Target, rodent interleukin 24: MLRELAQRSPHRKNQPLSNSGLQHHFRTAEAPVRSWTQMSSKLQTLSCLSLILLVWNQVPGLQGHEFRFGPCRVEGVVLSELWEAFSAMKSTVQTQDDITSVRLLKSQVLHNVSDAESCYLVHSLLKFYLNTVFKNYPSKVAKFKISKSFSTLANNFFVIVSKLHPSKDKDMLSISESAHRRFLLFCKAFKQMDTEAALVKAFGEVDILLTWMQNFYHL

Starting design, an 86-residue minibinder: GRKLTKEEFERMKERIRELVREIRGDEEIDEESAEGIVESIEQLVEQGVSLEEIDELLEELAEAYKGKSEDEIQEFQYELNMLILD

Structure prediction before any mutation:
Amino acid sequence: MLRELAQRSPHRKNQPLSNSGLQHHFRTAEAPVRSWTQMSSKLQTLSCLSLILLVWNQVPGLQGHEFRFGPCRVEGVVLSELWEAFSAMKSTVQTQDDITSVRLLKSQVLHNVSDAESCYLVHSLLKFYLNTVFKNYPSKVAKFKISKSFSTLANNFFVIVSKLHPSKDKDMLSISESAHRRFLLFCKAFKQMDTEAALVKAFGEVDILLTWMQNFYHL
Amino acid sequence: GRKLTKEEFERMKERIRELVREIRGDEEIDEESAEGIVESIEQLVEQGVSLEEIDELLEELAEAYKGKSEDEIQEFQYELNMLILD
């Protein structure tokens, strides 16, 4: 069912939701930028409601725990749960990485990122992980694709991305461009590898990503 | 967009409590948590979503989750999130 909706969005393949009537309600989205607000209103609303219920199931009563990426604040995501989810998959994913001398998340990508840059960079990195790494992970190789740990990790990345609102003010343009240059270094390293090997390596580097994100996590 | 009336807010809060109980068995959601969820729903209403659409979507979610394990619910949520990411 969800895959049928994916074929209606610009960058997704069709797949139906369950055997309910939801399939008929999700077939309308085709426009690039405006699809978020116009063609998928029911789909967007359904996902928002599902996220609300998912967040409450995972983080009841969590007070004061948030990511602060400069001016961007993200509540409702618990860092230790991200670590637990990745740790359950870590040895499986990292064992599949045959090219241990290469790192995608190099120092030049993550070292000395200012608070102002961090909102733009984390937004770009997490979107890349969702759209490319998790979406295209070779499912025939990884038996955890339907596991709770995989879904928990990806769903929490989605919550973070959904709550991040990097500023579009002209005053922030040079900071946005600096963060984008860091992101492009990561993308270049990814593109220089065979695609499947790059996907496996990128997933294995989630521990590096979470370690860096921990610098912005506040109690 | 519009704000919920006090009556609509309390009705939606009770609706959320019933749905959480249906999805997670006899687990009760506390008052503060239920209010937080309804505040998030209020943001959707402010964006122009009607309460009737919200009620229908909540029923569809409850049916989609009914009889599913927590792992299956997480996977369903993942597939939905990947559809709307773009």
């Amino acid at each position: 069912m969800l895959r049928e909706l994916a074929q209606r969005s610009p960058h997704r393949k069709n797949q139906p939701l369950s055997n309910s009537g939801l399939q008929h309600h999700f077939r309308t989205a085709e426009a690039p930028v405006r699809s978020w607000t116009q063609m998928s209103s029911k789909l967007q609303t359904l996902s928002c409601l599902s996220l609300i219920l998912l967040v409450w199931n995972q983080v009841p009563g969590l007070q004061g725990h948030e990511f602060r990426f400069g001016p961007c604040r993200v509540e409702g995501v618990v860092l230790s749960e991200l670590w637990e989810a990745f740790s359950a998959m870590k040895s499986t994913v990292q064992t599949q990485d045959d090219i241990t001398s290469v790192r995608l998340l190099k120092s030049q990508v993550l070292h000395n990122v200012s608070d102002a840059e961090s909102c733009y960079l984390v937004h770009s990195l997490l979107k890349f992980y969702l759209n490319t790494v998790f979406k295209n992970y070779p499912s025939k190789v990884a038996k955890f694709k339907i596991s709770k740990s995989f879904s928990t990790l990806a769903n929490n990345f989605f919550v973070i991305v959904s709550k991040l609102h990097p500023s579009k003010d002209k005053d922030m343009l040079s900071i946005s461009e600096s963060a984008h240059r860091r992101f492009l270094l990561f993308c270049k390293a990814f593109k220089q590898m065979d695609t499947e090997a790059a996907l496996v390596k990128a997933f294995g580097e989630v521990d590096i990503l979470l370690t860096w994100m921990q610098n912005f996590y506040h109690l | 967009g519009r704000k919920l009336t006090k009556e609509e807010f309390e009705r939606m809060k009770e609706r959320i409590r019933e749905l959480v109980r249906e999805i997670r068995g006899d687990e009760e959601i506390d008052e503060e948590s239920a209010e937080g969820i309804v505040e998030s729903i209020e943001q959707l209403v402010e964006q122009g979503v009607s309460l009737e659409e919200i009620d229908e979507l909540l029923e569809e979610l409850a049916e989609a989750y009914k009889g599913k394990s927590e792992d299956e619910i997480q996977e369903f949520q993942y597939e939905l999130n990947m559809l709307i990411l773009d």

The site has two main parts. Binder helices 2 and 3 lie along the target helix running from Lys42 to Asn57, covering its hydrophobic Leu46, Leu49, Ile52 and Trp56. Binder helix 4 bridges that helix and a neighbouring target patch that includes Phe150, Asn155 and Phe158, with hydrogen bonds to target Ser47, Ser50 and Asn155. All structures and effects described here are computed, and none has been measured in a lab.

Each candidate is built from the reference, the best design so far, and compared with it. The starting design is the first reference.

The first candidate combines S33I and D86N, and predicted binding is essentially unchanged. In helix 2, Ile33 keeps the serine's contact with target Trp56 and also reaches Pro60, while binder residue 86 only grazes target Lys135 in either form. Other contacts come and go, and the added hydrophobic surface brings no net benefit in this pairing. Neither replacement is kept.

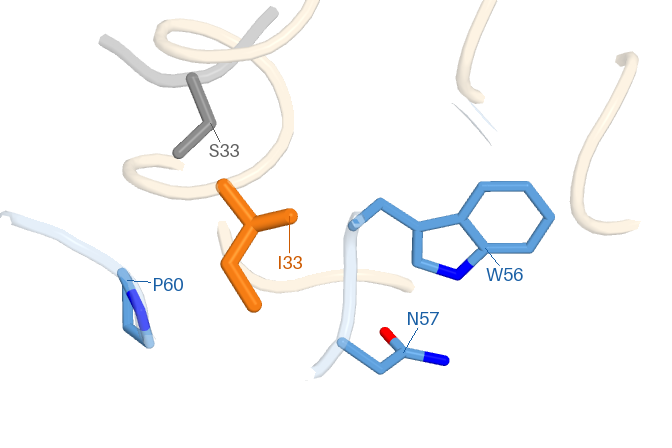
S33I near target Trp56, Asn57 and Pro60, with the old side chain in gray, the new one in orange and target residues in blue. Only one of the repeated predictions is pictured each time, with dashes for its possible hydrogen bonds; the text counts only contacts that most of the models share.

M82R, in helix 4, is predicted to diminish binding. Met82 lightly touches target Leu130 and Lys135, whereas the arginine candidate cannot be placed reliably on the target. A positive charge may be unwelcome beside a leucine and a lysine. The methionine stays.

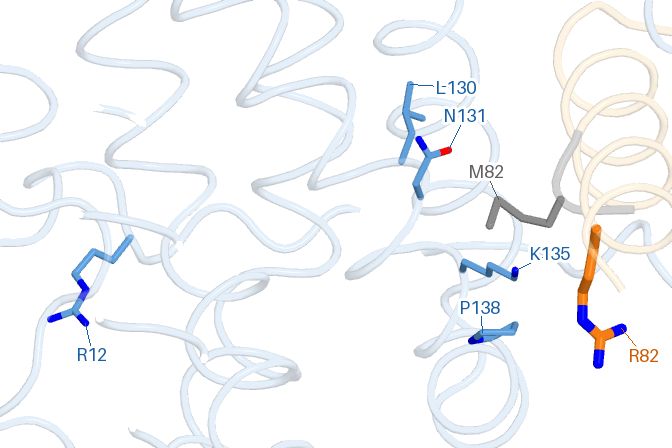
M82R with target Leu130, Asn131, Lys135 and Pro138.

Together, R24K and S33R are predicted to boost binding. Lys24 in helix 1 preserves the hydrogen bond to target Asn57 and rests against Trp56. Where Ser33 simply contacts target Trp56, Arg33 also reaches Pro60 and hydrogen-bonds to the backbone of Trp56 and Gln58. Arginine suits the exposed carbonyls at a helix end, but the gain cannot be assigned to either replacement alone. This candidate becomes the reference.

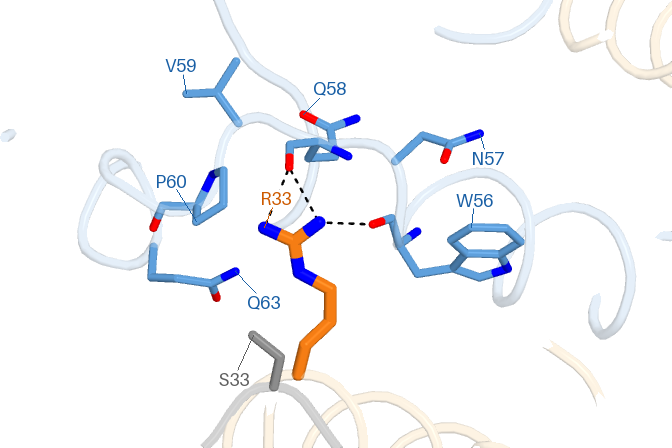
S33R with target Trp56, Asn57, Gln58 and Pro60.

With N81H in helix 4, predicted binding is greatly diminished. Asn81 hydrogen-bonds to target Ser47 and Asn155 and lies against Phe158, linking both parts of the site. The histidine candidate has no dependable pose, perhaps because the ring is too bulky for the space the amide occupies. Asn81 is retained.

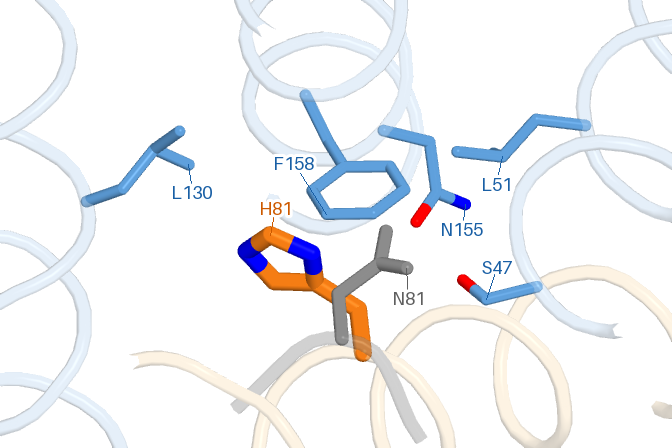
N81H among target Ser47, Leu51, Asn155 and Phe158.

The replacement E75M, also in helix 4, is predicted to diminish binding and is dropped. Glu75 hydrogen-bonds to target Ser147, while methionine merely brushes Ser147 and Ser151. The salt bridge from binder Asp71 to target Lys148 also disappears, as does a hydrogen bond from binder Gln74 to target Asn155, although Gln74 gains one to target Thr152. This polar edge appears to prefer a polar partner.

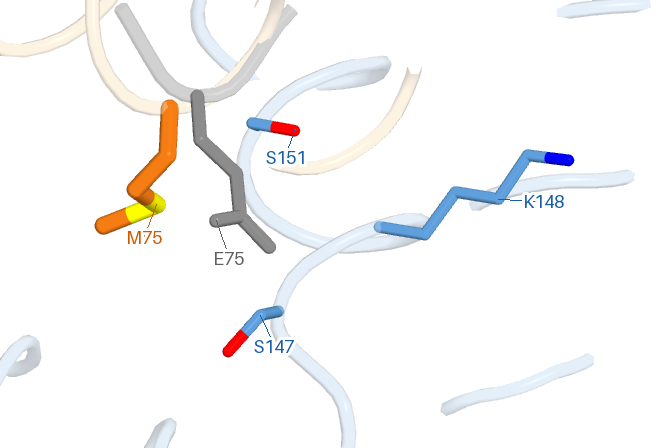
E75M beside target Ser147, Lys148 and Ser151.

In helix 3, L57T diminishes predicted binding. Leu57 covers target Thr45, Leu46 and Leu49, and the shorter threonine reaches only the leucines. Reduced coverage and a hydroxyl beside a largely nonpolar surface are plausible costs, so the reference's leucine seems the better match.

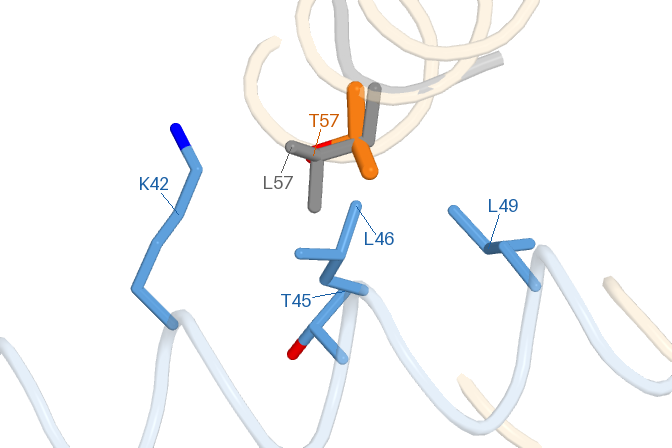
L57T with target Lys42, Thr45, Leu46 and Leu49.

Q77N shortens a helix 4 side chain and is predicted to boost binding. Gln77 hydrogen-bonds to target Ser47, Ser50 and the backbone of Leu51, yet Asn77 only skims Ser50 and Asn155, so the local contacts do not explain the gain. Further along, binder Met82 now meets target Lys135 and Phe158, and binder Leu85 meets target Asn131, while helix 3 gives up some packing. The smaller residue may let helix 4 settle more comfortably. Q77N joins the reference.

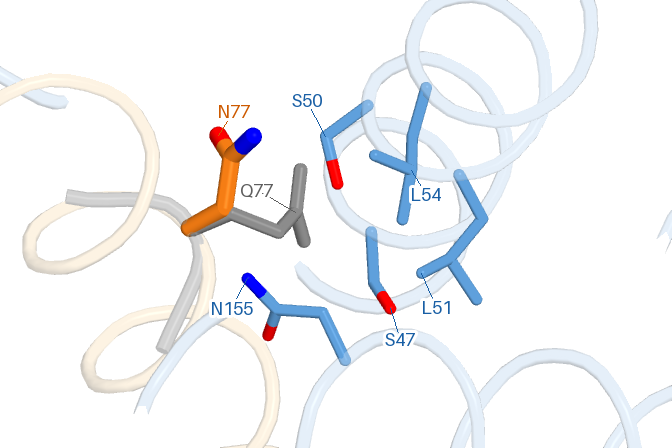
Q77N with target Ser47, Ser50, Leu51 and Asn155.

The candidate carrying Y65R is predicted to diminish binding severely. Tyr65 in helix 3 has only marginal contact with target Ser50 and Leu53, and the arginine version yields no trustworthy placement. Such light contacts leave the size of the loss unexplained, though the ring may support the binder's own fold. Tyrosine stays.

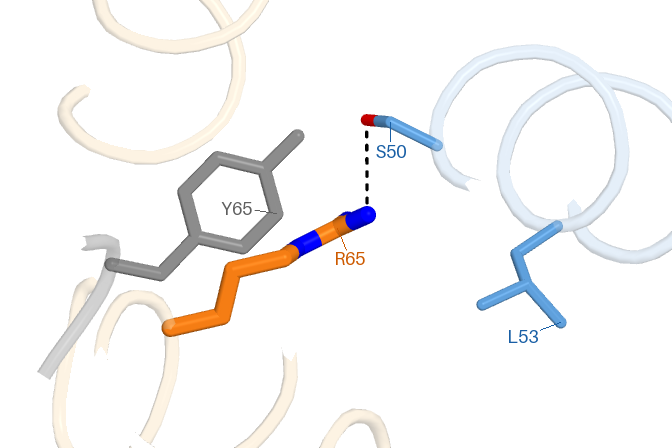
Y65R near target Ser50 and Leu53.

R33K leaves predicted binding about where it is. Lysine still lies against target Trp56 but lacks the arginine's backbone hydrogen bonds and its contact with target Pro60. Those interactions therefore seem dispensable, a reason for caution in crediting them with the earlier gain. The reference keeps Arg33.

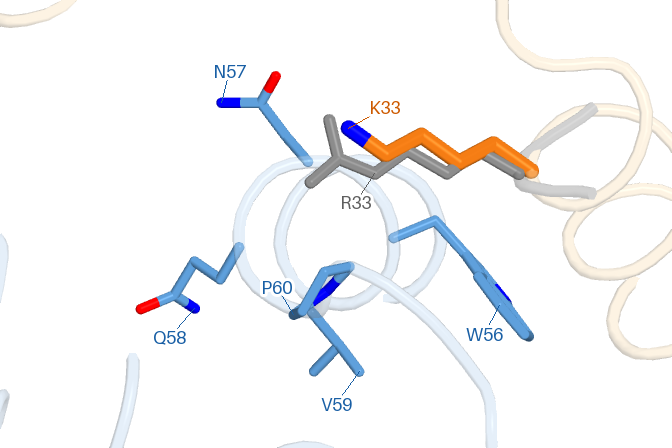
R33K with target Trp56, Gln58 and Pro60.

Adding a hydroxyl through F76Y makes no appreciable difference to predicted binding. Phe76 in helix 4 rests on target Leu2, whereas tyrosine makes glancing contact with target Phe26 and Leu46. Either ring seems acceptable here, and phenylalanine remains.

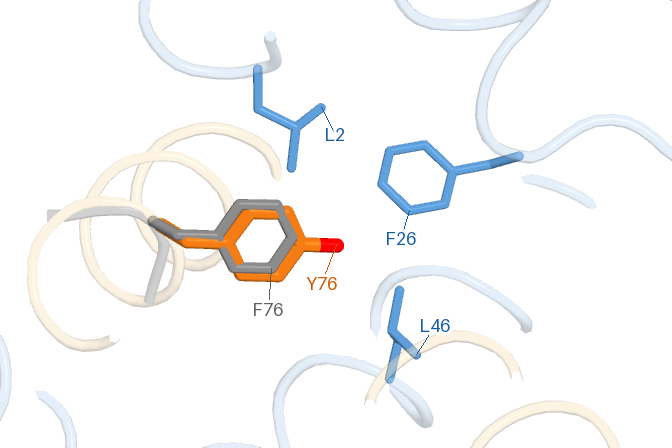
F76Y with target Leu2, Phe26 and Leu46.

E53R reverses a charge in helix 3 and is predicted to diminish binding sharply. Glu53 sits just within reach of target Lys42 and Thr45, while Arg53 has no consistent target partner. The binder shifts, and its Arg33, Ile37 and Leu44 lose their packing against target Trp56, Leu53 and Leu49, respectively. Repulsion from target Lys42 could contribute to the move. The replacement is discarded.

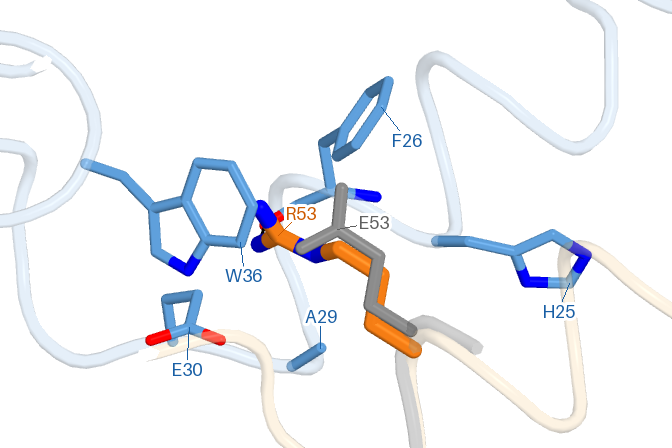
E53R, with the old binder laid onto the new pose, near target His25, Phe26, Glu30 and Trp36.

Predicted binding is strongly diminished by L44F in helix 2. Leu44 nestles against target Cys48 and Leu49; phenylalanine keeps Cys48 but trades Leu49 for Ile52. Since both side chains are hydrophobic, the likely problem is the size and shape of the ring. Leu44 is kept.

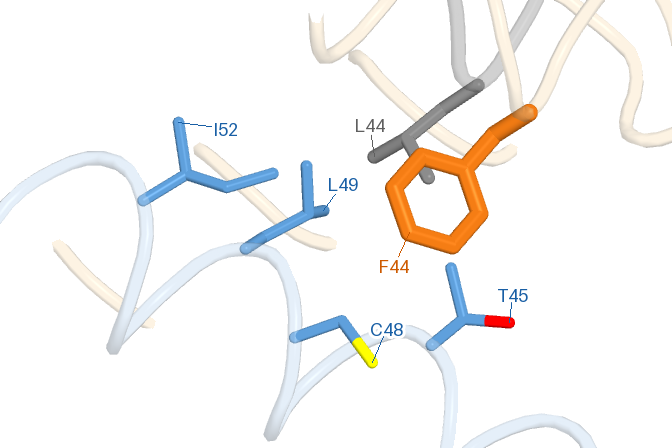
L44F with target Thr45, Cys48, Leu49 and Ile52.

E70L, early in helix 4, is predicted to diminish binding greatly and is not adopted. Glu70 has no persistent contact with the target, and the leucine candidate's position is too uncertain to interpret. The contacts offer no explanation, although losing a charge could affect the helix or its longer-range attraction to the target.

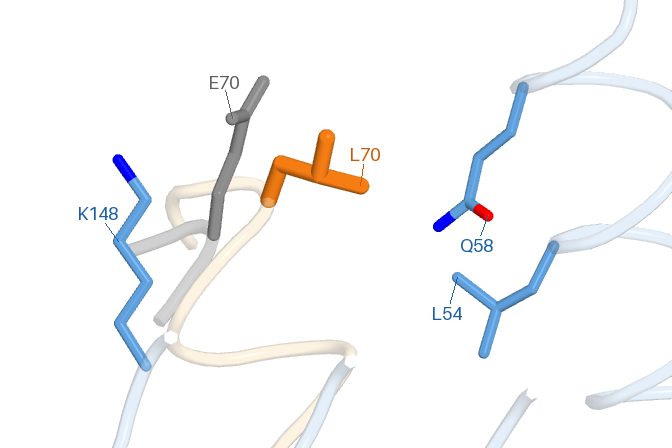
E70L with target Leu54, Gln58 and Lys148.

At the other end of helix 4, I84T is predicted to boost binding. Ile84 contacts target Leu43, Gln44 and Ser47. Threonine keeps the packing against Leu43 and Gln44 and adds a backbone-mediated hydrogen bond with Gln44, while binder Tyr78 loses one to the backbone of target Phe134. A smaller, more polar branched residue may fit this partly polar spot better. The reference now includes I84T.

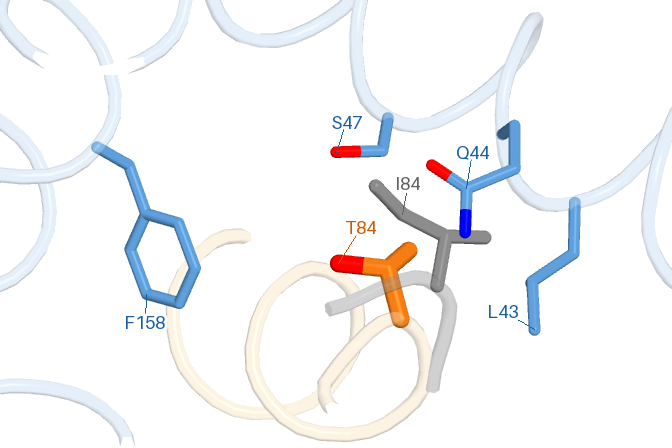
I84T with target Leu43, Gln44, Ser47 and Phe158.

R15I has little effect on predicted binding. Neither side chain at this helix 1 position engages the target steadily, which fits the neutral result. Contacts from binder Glu32 to target Gln63 and from binder Leu83 to target Leu22 drop out at no evident cost. Arg15 stays.

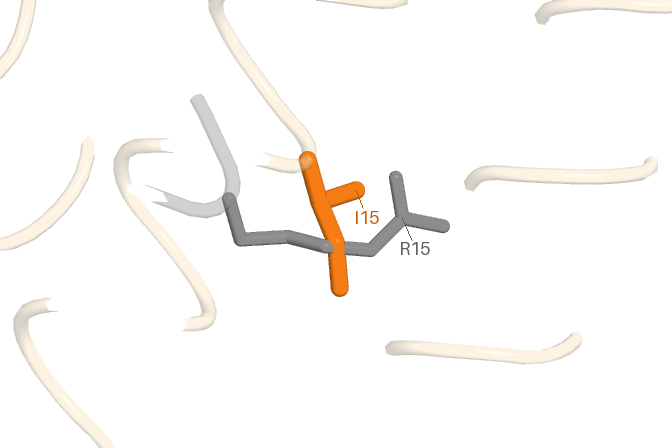
R15I, with no target residue close enough to be drawn.

N81H, tried on the reference that now holds Asn77 and Thr84, is again predicted to diminish binding greatly. Here a pose is available: histidine keeps the hydrogen bond to target Ser47 and presses against Leu51, Asn155 and Phe158, but loses the hydrogen bond to Asn155. The binder shifts, giving up hydrogen bonds from helix 2 to target Trp56 and Gln63. This supports the idea that the compact asparagine, which is retained, bridges the site in a way the ring cannot.

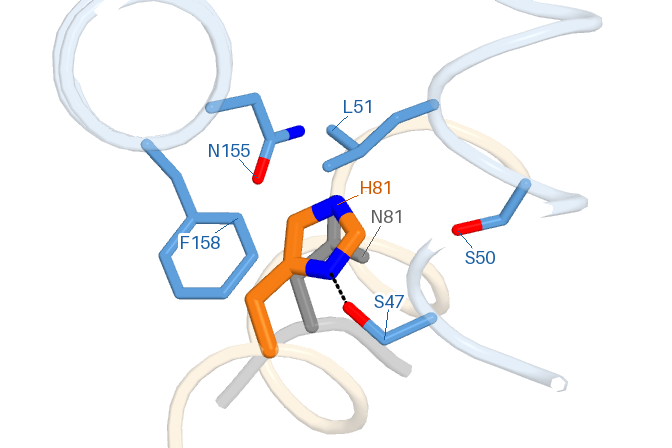
N81H with target Ser47, Ser50, Leu51, Asn155 and Phe158.

S40T adds a methyl group in helix 2 and heavily diminishes predicted binding. Both residues contact target Ile52, but the backbone hydrogen bond from binder Gly36 to target Trp56 is lost. The branched side chain may disturb the close approach of the helices, though the visible change is small for so large an effect. Ser40 remains.

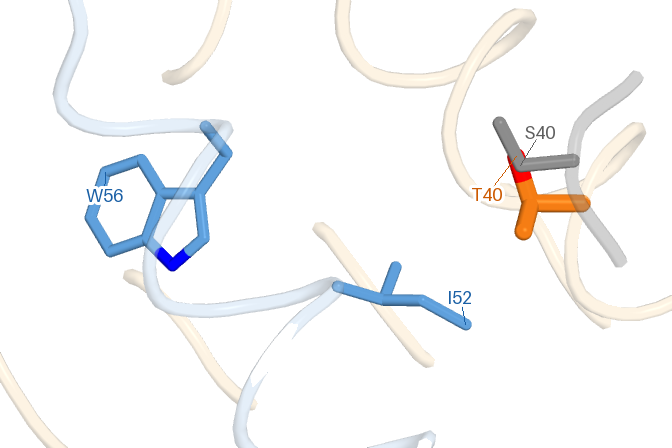
S40T beside target Ile52 and Trp56.

The best design carries R24K, S33R, Q77N and I84T. Together they are predicted to boost binding greatly over the start, and the interface is modelled with confidence.

Final design: GRKLTKEEFERMKERIRELVREIKGDEEIDEERAEGIVESIEQLVEQGVSLEEIDELLEELAEAYKGKSEDEIQEFNYELNMLTLD

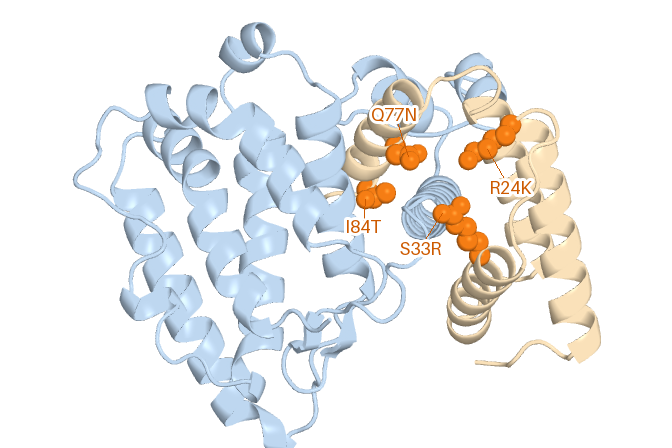
The whole final complex, with the target in pale blue, the binder in pale orange and the side chains that differ from the start as orange spheres.

The predictions favor a binder that covers the target's Leu46, Leu49 and Ile52 with aliphatic side chains, supplied here by binder Ile37, Ile41, Leu44, Leu57, Leu58 and Leu61. Fit appears important, with leucine preferred over phenylalanine at 44 and threonine at 57, and serine over threonine at 40. Near target Trp56 and Asn57, they favor binder Lys24 paired with arginine or lysine at 33.

On helix 4, they favor Asn81 bridging target Ser47 and Asn155, compact polar residues at 77 and 84, and glutamate at 75, while binder Tyr78, Met82 and the adjoining Leu85 cover the patch around target Phe150 and Phe158. They argue against histidine at binder position 81, arginine at 53, 65 or 82, and the hydrophobic replacements tried at 70 and 75. A position with little direct target contact is not necessarily free to change.